User: What is the target, and where is the site?

Reply: It is an AbrB-family protein from Paenisporosarcina, or possibly just one domain of it, with a looped-hinge helix DNA-binding fold. The site is mostly beta strand, drawn from both ends of the chain.

User: The binder is a nanobody, and these are the sequences.

Target: MSIEIYTCKDFPATGLLRIPKKFQILLGLQTGRKVDIAYEEKMIFIRKENPKSSHNKRLMSDNGYIKIPKEIIDIANITSEDEYCLYVDEPNKQMVVKI

Starting nanobody: QVQLQESGGGLVQAGGSLTLSCAVSGLKRRIHAMGWFRQAPGKEREFVAAINVIFDRTYYTDSVKGRFTISRDNAKNTVFLQMNSLKPEDTAVYYCAATSGPRRIIIGAPESYNYWGQGTQVTVSS

How do they meet?

Reply: All structures and binding changes here come from prediction, not measurement. Numbering runs sequentially along each chain, with no antibody scheme. The nanobody's CDR3 loop pairs backbone to backbone with target E4, Y6 and C8. CDR2 touches target E4, Y6, C85, Y87 and K98, while CDR1 reaches the acidic D10 and E83. Each candidate edits the working design, meaning the best nanobody so far.

User: If we make A to L at position 33, R to Y at 57 and R to K at 103, do we lose affinity?

Reply: Yes, predicted affinity falls. Tyrosine cannot reproduce binder R57's salt bridge to target E4, and leucine adds bulk near target Y6. The candidate has no reliable pose, so these are only possible causes.

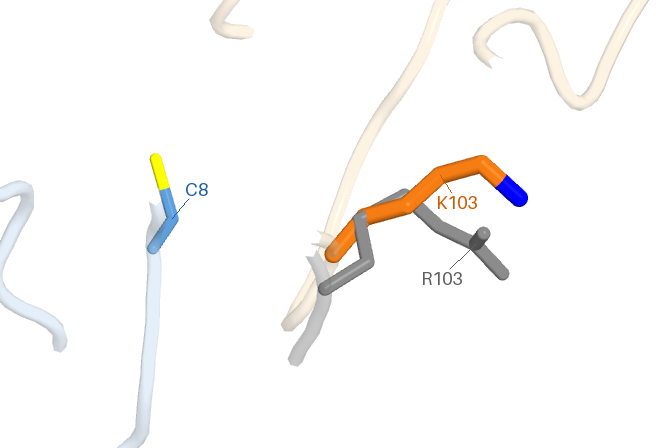
R to K at 103 beside target C8, with the old side chain gray, the new one orange and target residues blue. Dashes in these pictures mark polar contacts in a single prediction; the description keeps to bonds found in a majority of the models.

User: How does N to S at 52 with I to V at 106 stack up against the working design?

Reply: Roughly level in predicted binding. Binder S52 loses asparagine's hydrogen bond to target E4 and only grazes Y6, while V106 still rests on target I5. New contacts from binder R30 and H32 may compensate. Neither edit is kept.

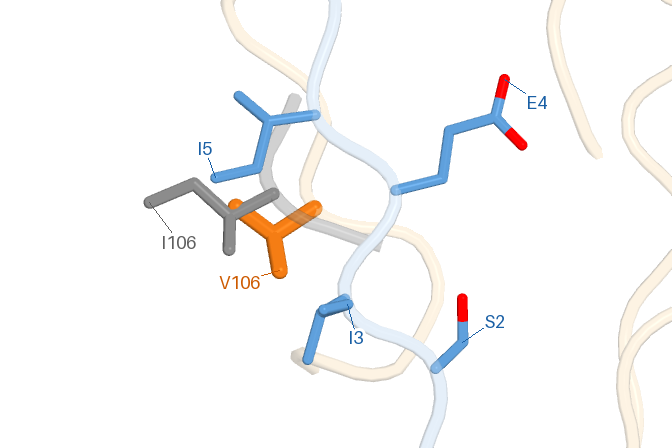
I to V at 106, with target E4 and I5.

User: What do I to R at 54, G to L at 101 and P to F at 102 do to affinity?

Reply: They sharply reduce predicted affinity and leave the pose uncertain. Binder I54 lies against target C85 and K98, where arginine would bring like charges together. The other edits may crowd the space near target C8.

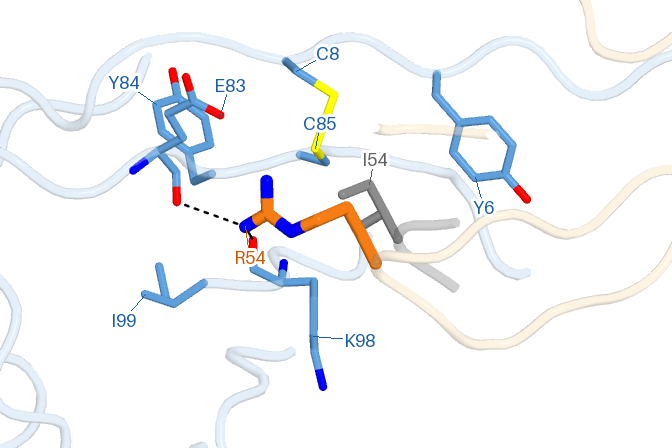
I to R at 54, with target C85 and K98.

User: Indicate whether R to Y at 30, F to G at 55 and P to M at 102 raise, lower or preserve binding.

Reply: They lower predicted binding greatly, and no dependable pose emerges. Tyrosine gives up binder R30's salt bridge to target E83, and glycine removes the ring covering target Y6, C85, Y87 and K98. Either could be costly.

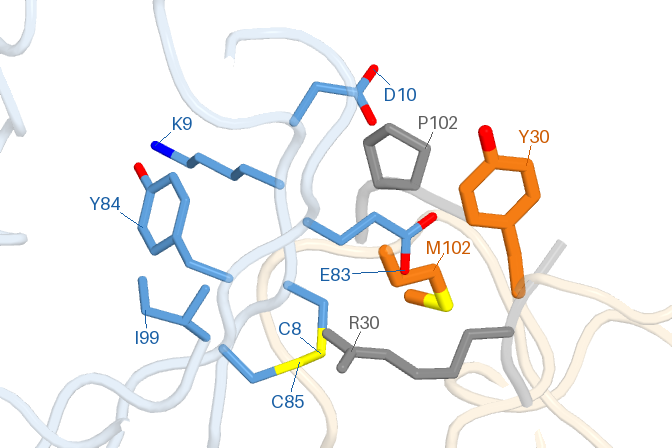
R to Y at 30 and P to M at 102, laid onto the earlier pose, with target D10 and E83.

User: Would R to Y at 30 with R to Q at 104 be expected to raise or lower binding?

Reply: Lower it, most likely. Glutamine removes binder R104's positive charge near target K22, which ought to ease repulsion, but the charge pairing with target E83 goes too. Without a trustworthy pose, the effects stay entangled.

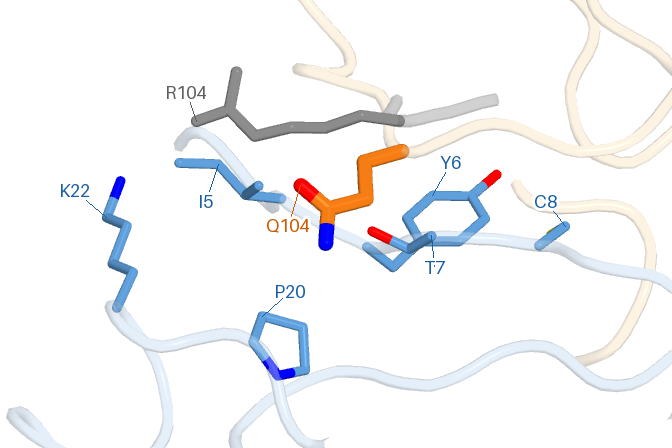
R to Q at 104, laid onto the earlier pose, with target I5 and K22.

User: If we make Y to W at 59 and I to L at 105, do we lose affinity?

Reply: Yes, heavily, in a prediction that settles on no pose. Binder Y59 hydrogen-bonds to target E4, and tryptophan lacks its hydroxyl. Binder I105 pairs with target Y6, and its branching close to the backbone may suit a strand better than leucine's shape.

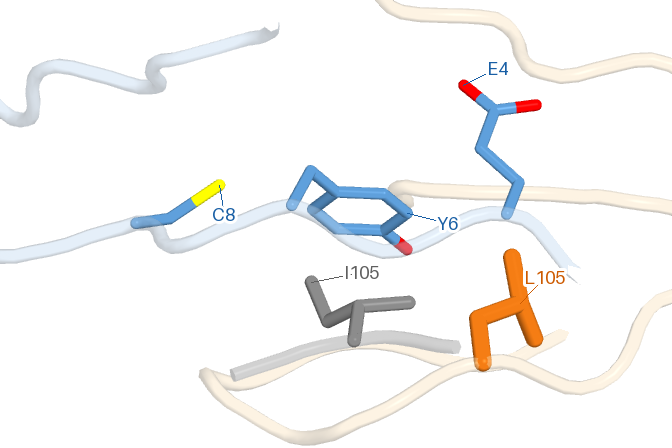
I to L at 105, with target E4, Y6 and C8.

User: How does R to Y at 30 with H to Y at 32 compare?

Reply: Far behind in predicted binding, with its placement unresolved. Besides removing the partner of target E83, it enlarges binder H32, which sits against target C8 and makes a backbone hydrogen bond to Y6. Tyrosine may not fit there.

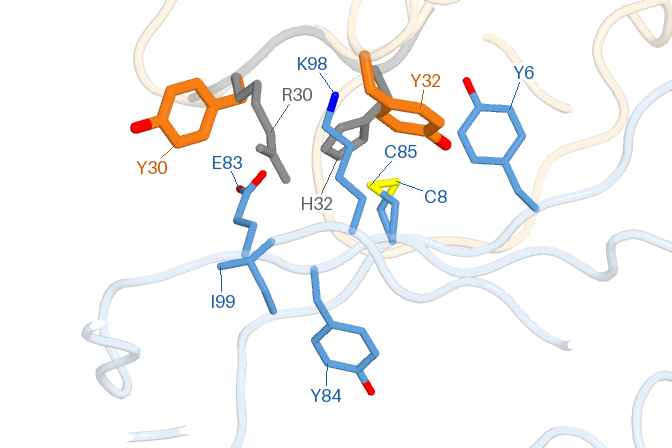
H to Y at 32 and R to Y at 30, laid onto the earlier pose, with target Y6, C8 and E83.

User: What do F to W at 55, I to L at 105 and I to Q at 106 do to affinity?

Reply: They cut predicted affinity steeply. The ring over target Y6 and Y87 grows, leucine again enters the paired strand, and polar glutamine replaces a hydrophobic partner of target I5. No credible pose shows which matters.

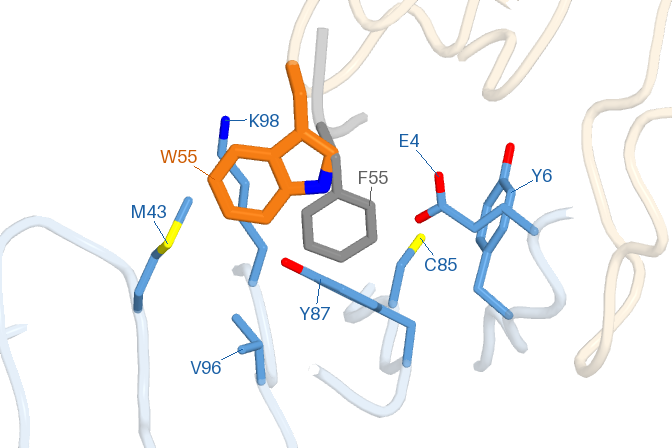
F to W at 55, laid onto the earlier pose, with target Y6, C85 and Y87.

User: Indicate whether F to W at 55, R to T at 104 and I to V at 106 raise, lower or preserve binding.

Reply: They raise predicted binding greatly, and this becomes the working design. Binder W55 keeps phenylalanine's contacts and also reaches target I3 and L86. T104 hydrogen-bonds to target T7 and removes the like charge near K22, while V106 stays on target I5. Broader packing and less repulsion plausibly both help, though neither is isolated. Tryptophan alone evidently does not explain the previous candidate's loss.

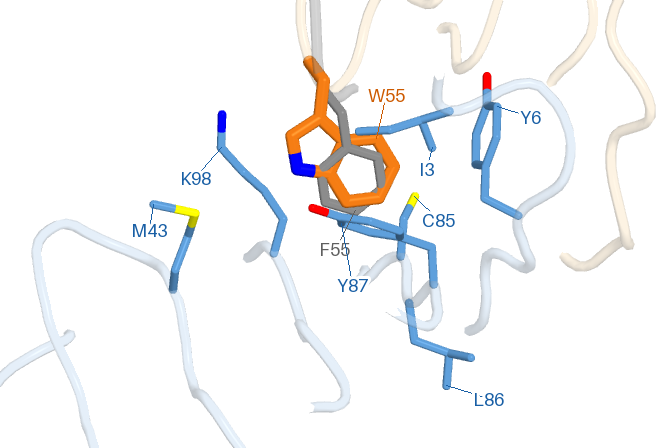
F to W at 55, with target I3, Y6, C85, L86, Y87 and K98.

User: Would R to P at 30, I to L at 105 and I to Y at 107 be expected to raise or lower binding?

Reply: Lower it, most likely by a lot, with no clear pose. Proline cannot form the salt bridge to target E83. Binder I105 and I107 both pair with the target strand and touch its Y6, so reshaping them may disturb that pairing.

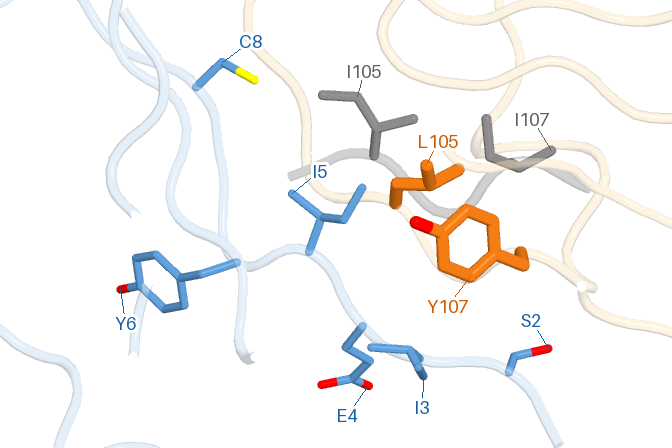
I to L at 105 and I to Y at 107, with target E4 and Y6.

User: If we make V to I at 53 and T to V at 99, do we lose affinity?

Reply: Yes, predicted affinity drops. Neither position touches the target consistently, before or after. Binder R30 stops packing against target E83, suggesting an indirect shift, but the contacts explain little.

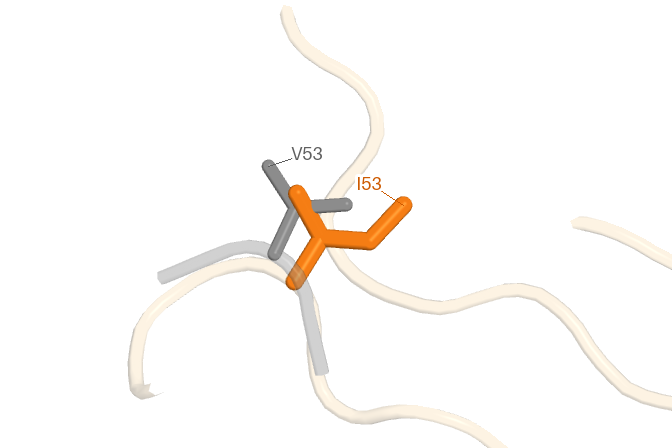
V to I at 53, with no target residue close enough to draw.

User: How does T to V at 99 with A to S at 109 stack up?

Reply: Ahead in predicted binding, so both edits join the working design. Neither position has a lasting target contact in either version, so the contacts do not account for the gain. An effect on CDR3's shape is conceivable.

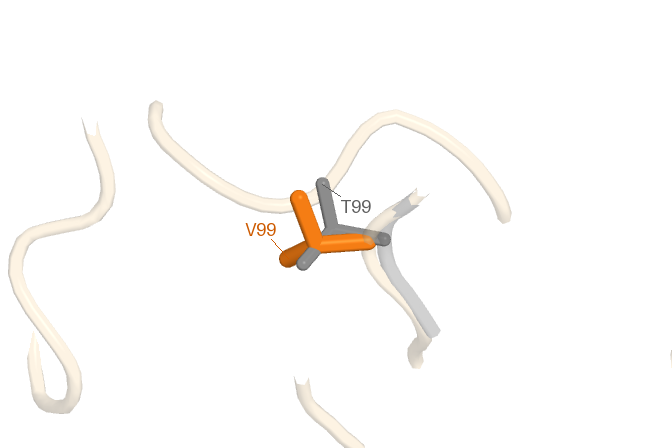
T to V at 99, with no target residue near enough to show.

User: What do Y to F at 59, R to Q at 103 and T to V at 104 do to affinity?

Reply: They reduce predicted affinity markedly. Binder Y59 now hydrogen-bonds to the backbone of target I3, and T104 to target T7. The replacements lack hydroxyls and lose both bonds, a likely cost. Binder Q103 keeps the backbone pairing with target C8.

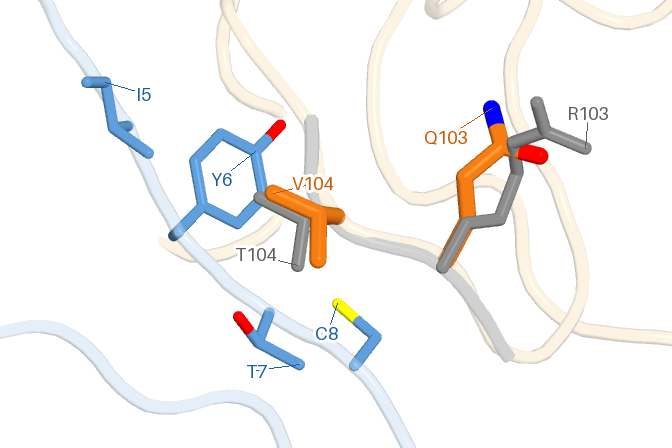
R to Q at 103 and T to V at 104, with target T7 and C8.

User: Indicate whether Y to T at 59 and I to V at 105 raise, lower or preserve binding.

Reply: They lower predicted binding substantially. Binder T59 has a hydroxyl but seems too short, missing target I3 and only brushing E4. V105 keeps its contacts with target Y6, although binder I107 no longer packs against that ring.

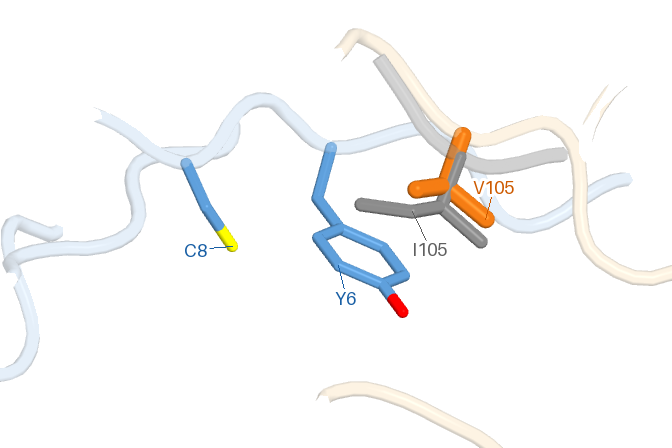
I to V at 105, with target Y6 and C8.

User: Would N to F at 52, P to N at 102 and I to W at 107 be expected to raise or lower binding?

Reply: Lower it considerably, most likely. Binder F52 loses asparagine's hydrogen bond to target I3, and W107 loses both the backbone pairing with target E4 and the contact with Y6. Binder R30's salt bridge also disappears. New contacts, including N102's with target K9 and D10, apparently cannot compensate.

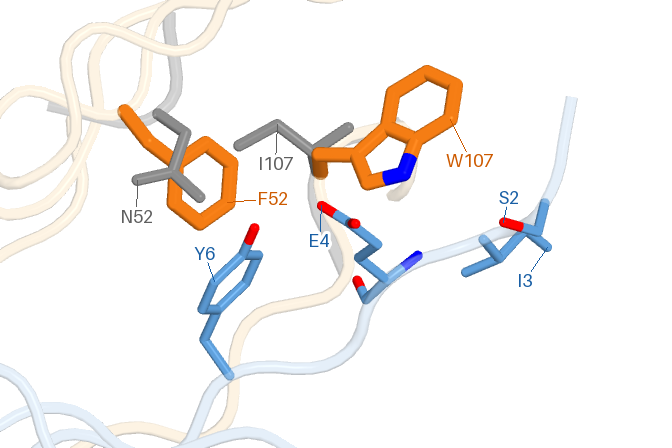
I to W at 107 and N to F at 52, with target I3, E4 and Y6.

User: If we make V to I at 53, Y to T at 59 and I to L at 105, do we lose affinity?

Reply: Yes, the predicted loss is large and the pose indeterminate. The edits shorten the side chain reaching target I3 and alter the residues near target Y6. Every candidate so far with leucine at 105 lacks a firm pose, though it never comes alone.

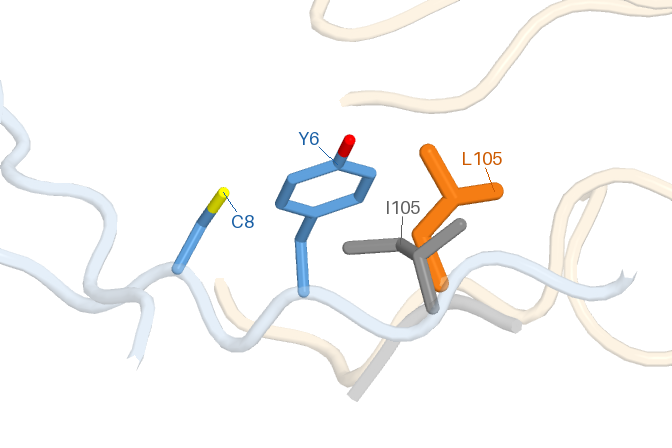
I to L at 105, with target Y6 and C8.

User: How does the candidate with Y to F at 59, R to K at 103 and I to V at 107 compare?

Reply: Far behind in predicted binding. Backbone pairing survives, but binder F59 loses the bond to target I3, and the smaller V107 no longer reaches target Y6. Those losses seem to outweigh binder R57's regained salt bridge to target E4.

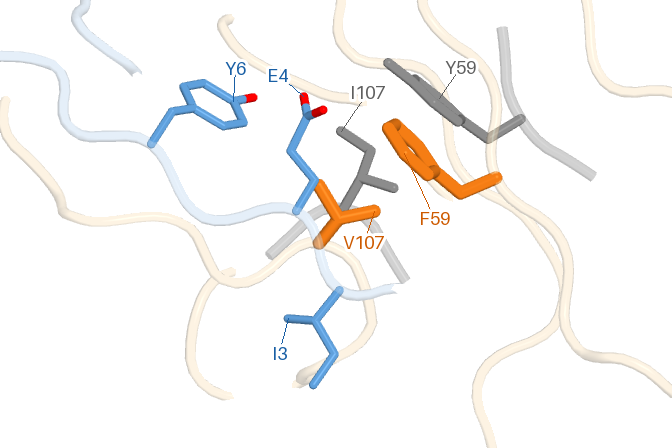
I to V at 107 and Y to F at 59, with target I3, E4 and Y6.

User: What do Y to F at 59, T to S at 104 and I to T at 105 do to affinity?

Reply: They reduce predicted affinity. Binder S104 retains the hydrogen bond to target T7, and T105 still pairs with and touches target Y6. The missing hydroxyl at 59 is again a suspect, as is threonine's smaller nonpolar surface at 105.

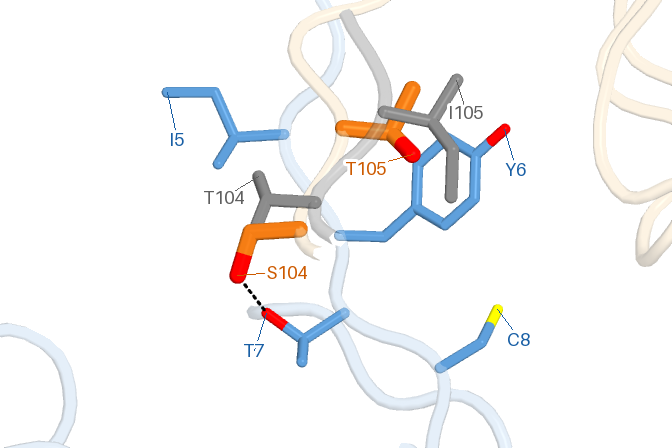
I to T at 105 and T to S at 104, with target Y6 and T7.

User: Which design is best overall?

Reply: The one carrying F to W at 55, T to V at 99, R to T at 104, I to V at 106 and A to S at 109. Its predicted binding is far better than the start's, though the modelled interface is only moderately certain.

Final nanobody: QVQLQESGGGLVQAGGSLTLSCAVSGLKRRIHAMGWFRQAPGKEREFVAAINVIWDRTYYTDSVKGRFTISRDNAKNTVFLQMNSLKPEDTAVYYCAAVSGPRTIVIGSPESYNYWGQGTQVTVSS

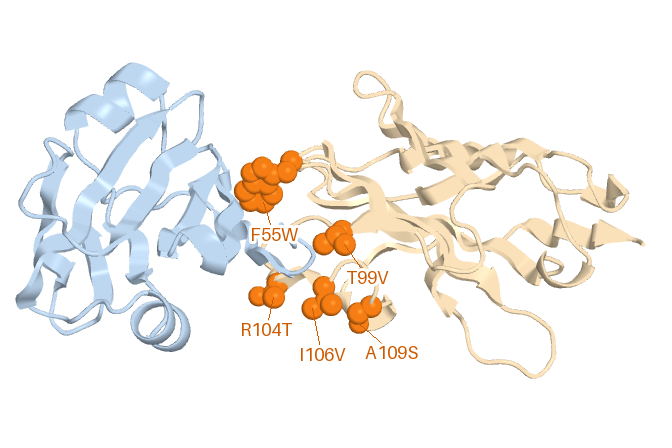
The final complex, with the target pale blue, the binder pale orange and side chains that differ from the start as orange spheres.

User: What does this target want from a binder?

Reply: The predictions favor a CDR3 strand paired with target E4, Y6 and C8 through binder positions 107, 105 and 103. They favor isoleucine at 105 and 107 against target Y6, a small hydroxyl side chain at 104 for target T7, and valine or isoleucine at 106 for target I5.

Around that strand, they favor tryptophan at 55 across the patch containing target Y6 and Y87, hydrophobic I54 beside it, and tyrosine at 59 to reach the backbone of target I3. Binder R29 and R30 supply positive charge for target D10 and E83, and H32 sits against C8.

Since the edits all come in groups, single-position preferences remain inferences. The predictions argue for avoiding positive charge near target K22 or K98, losing the arginine at 30, replacing the tyrosine at 59, and putting leucine at 105 or a large aromatic at 107.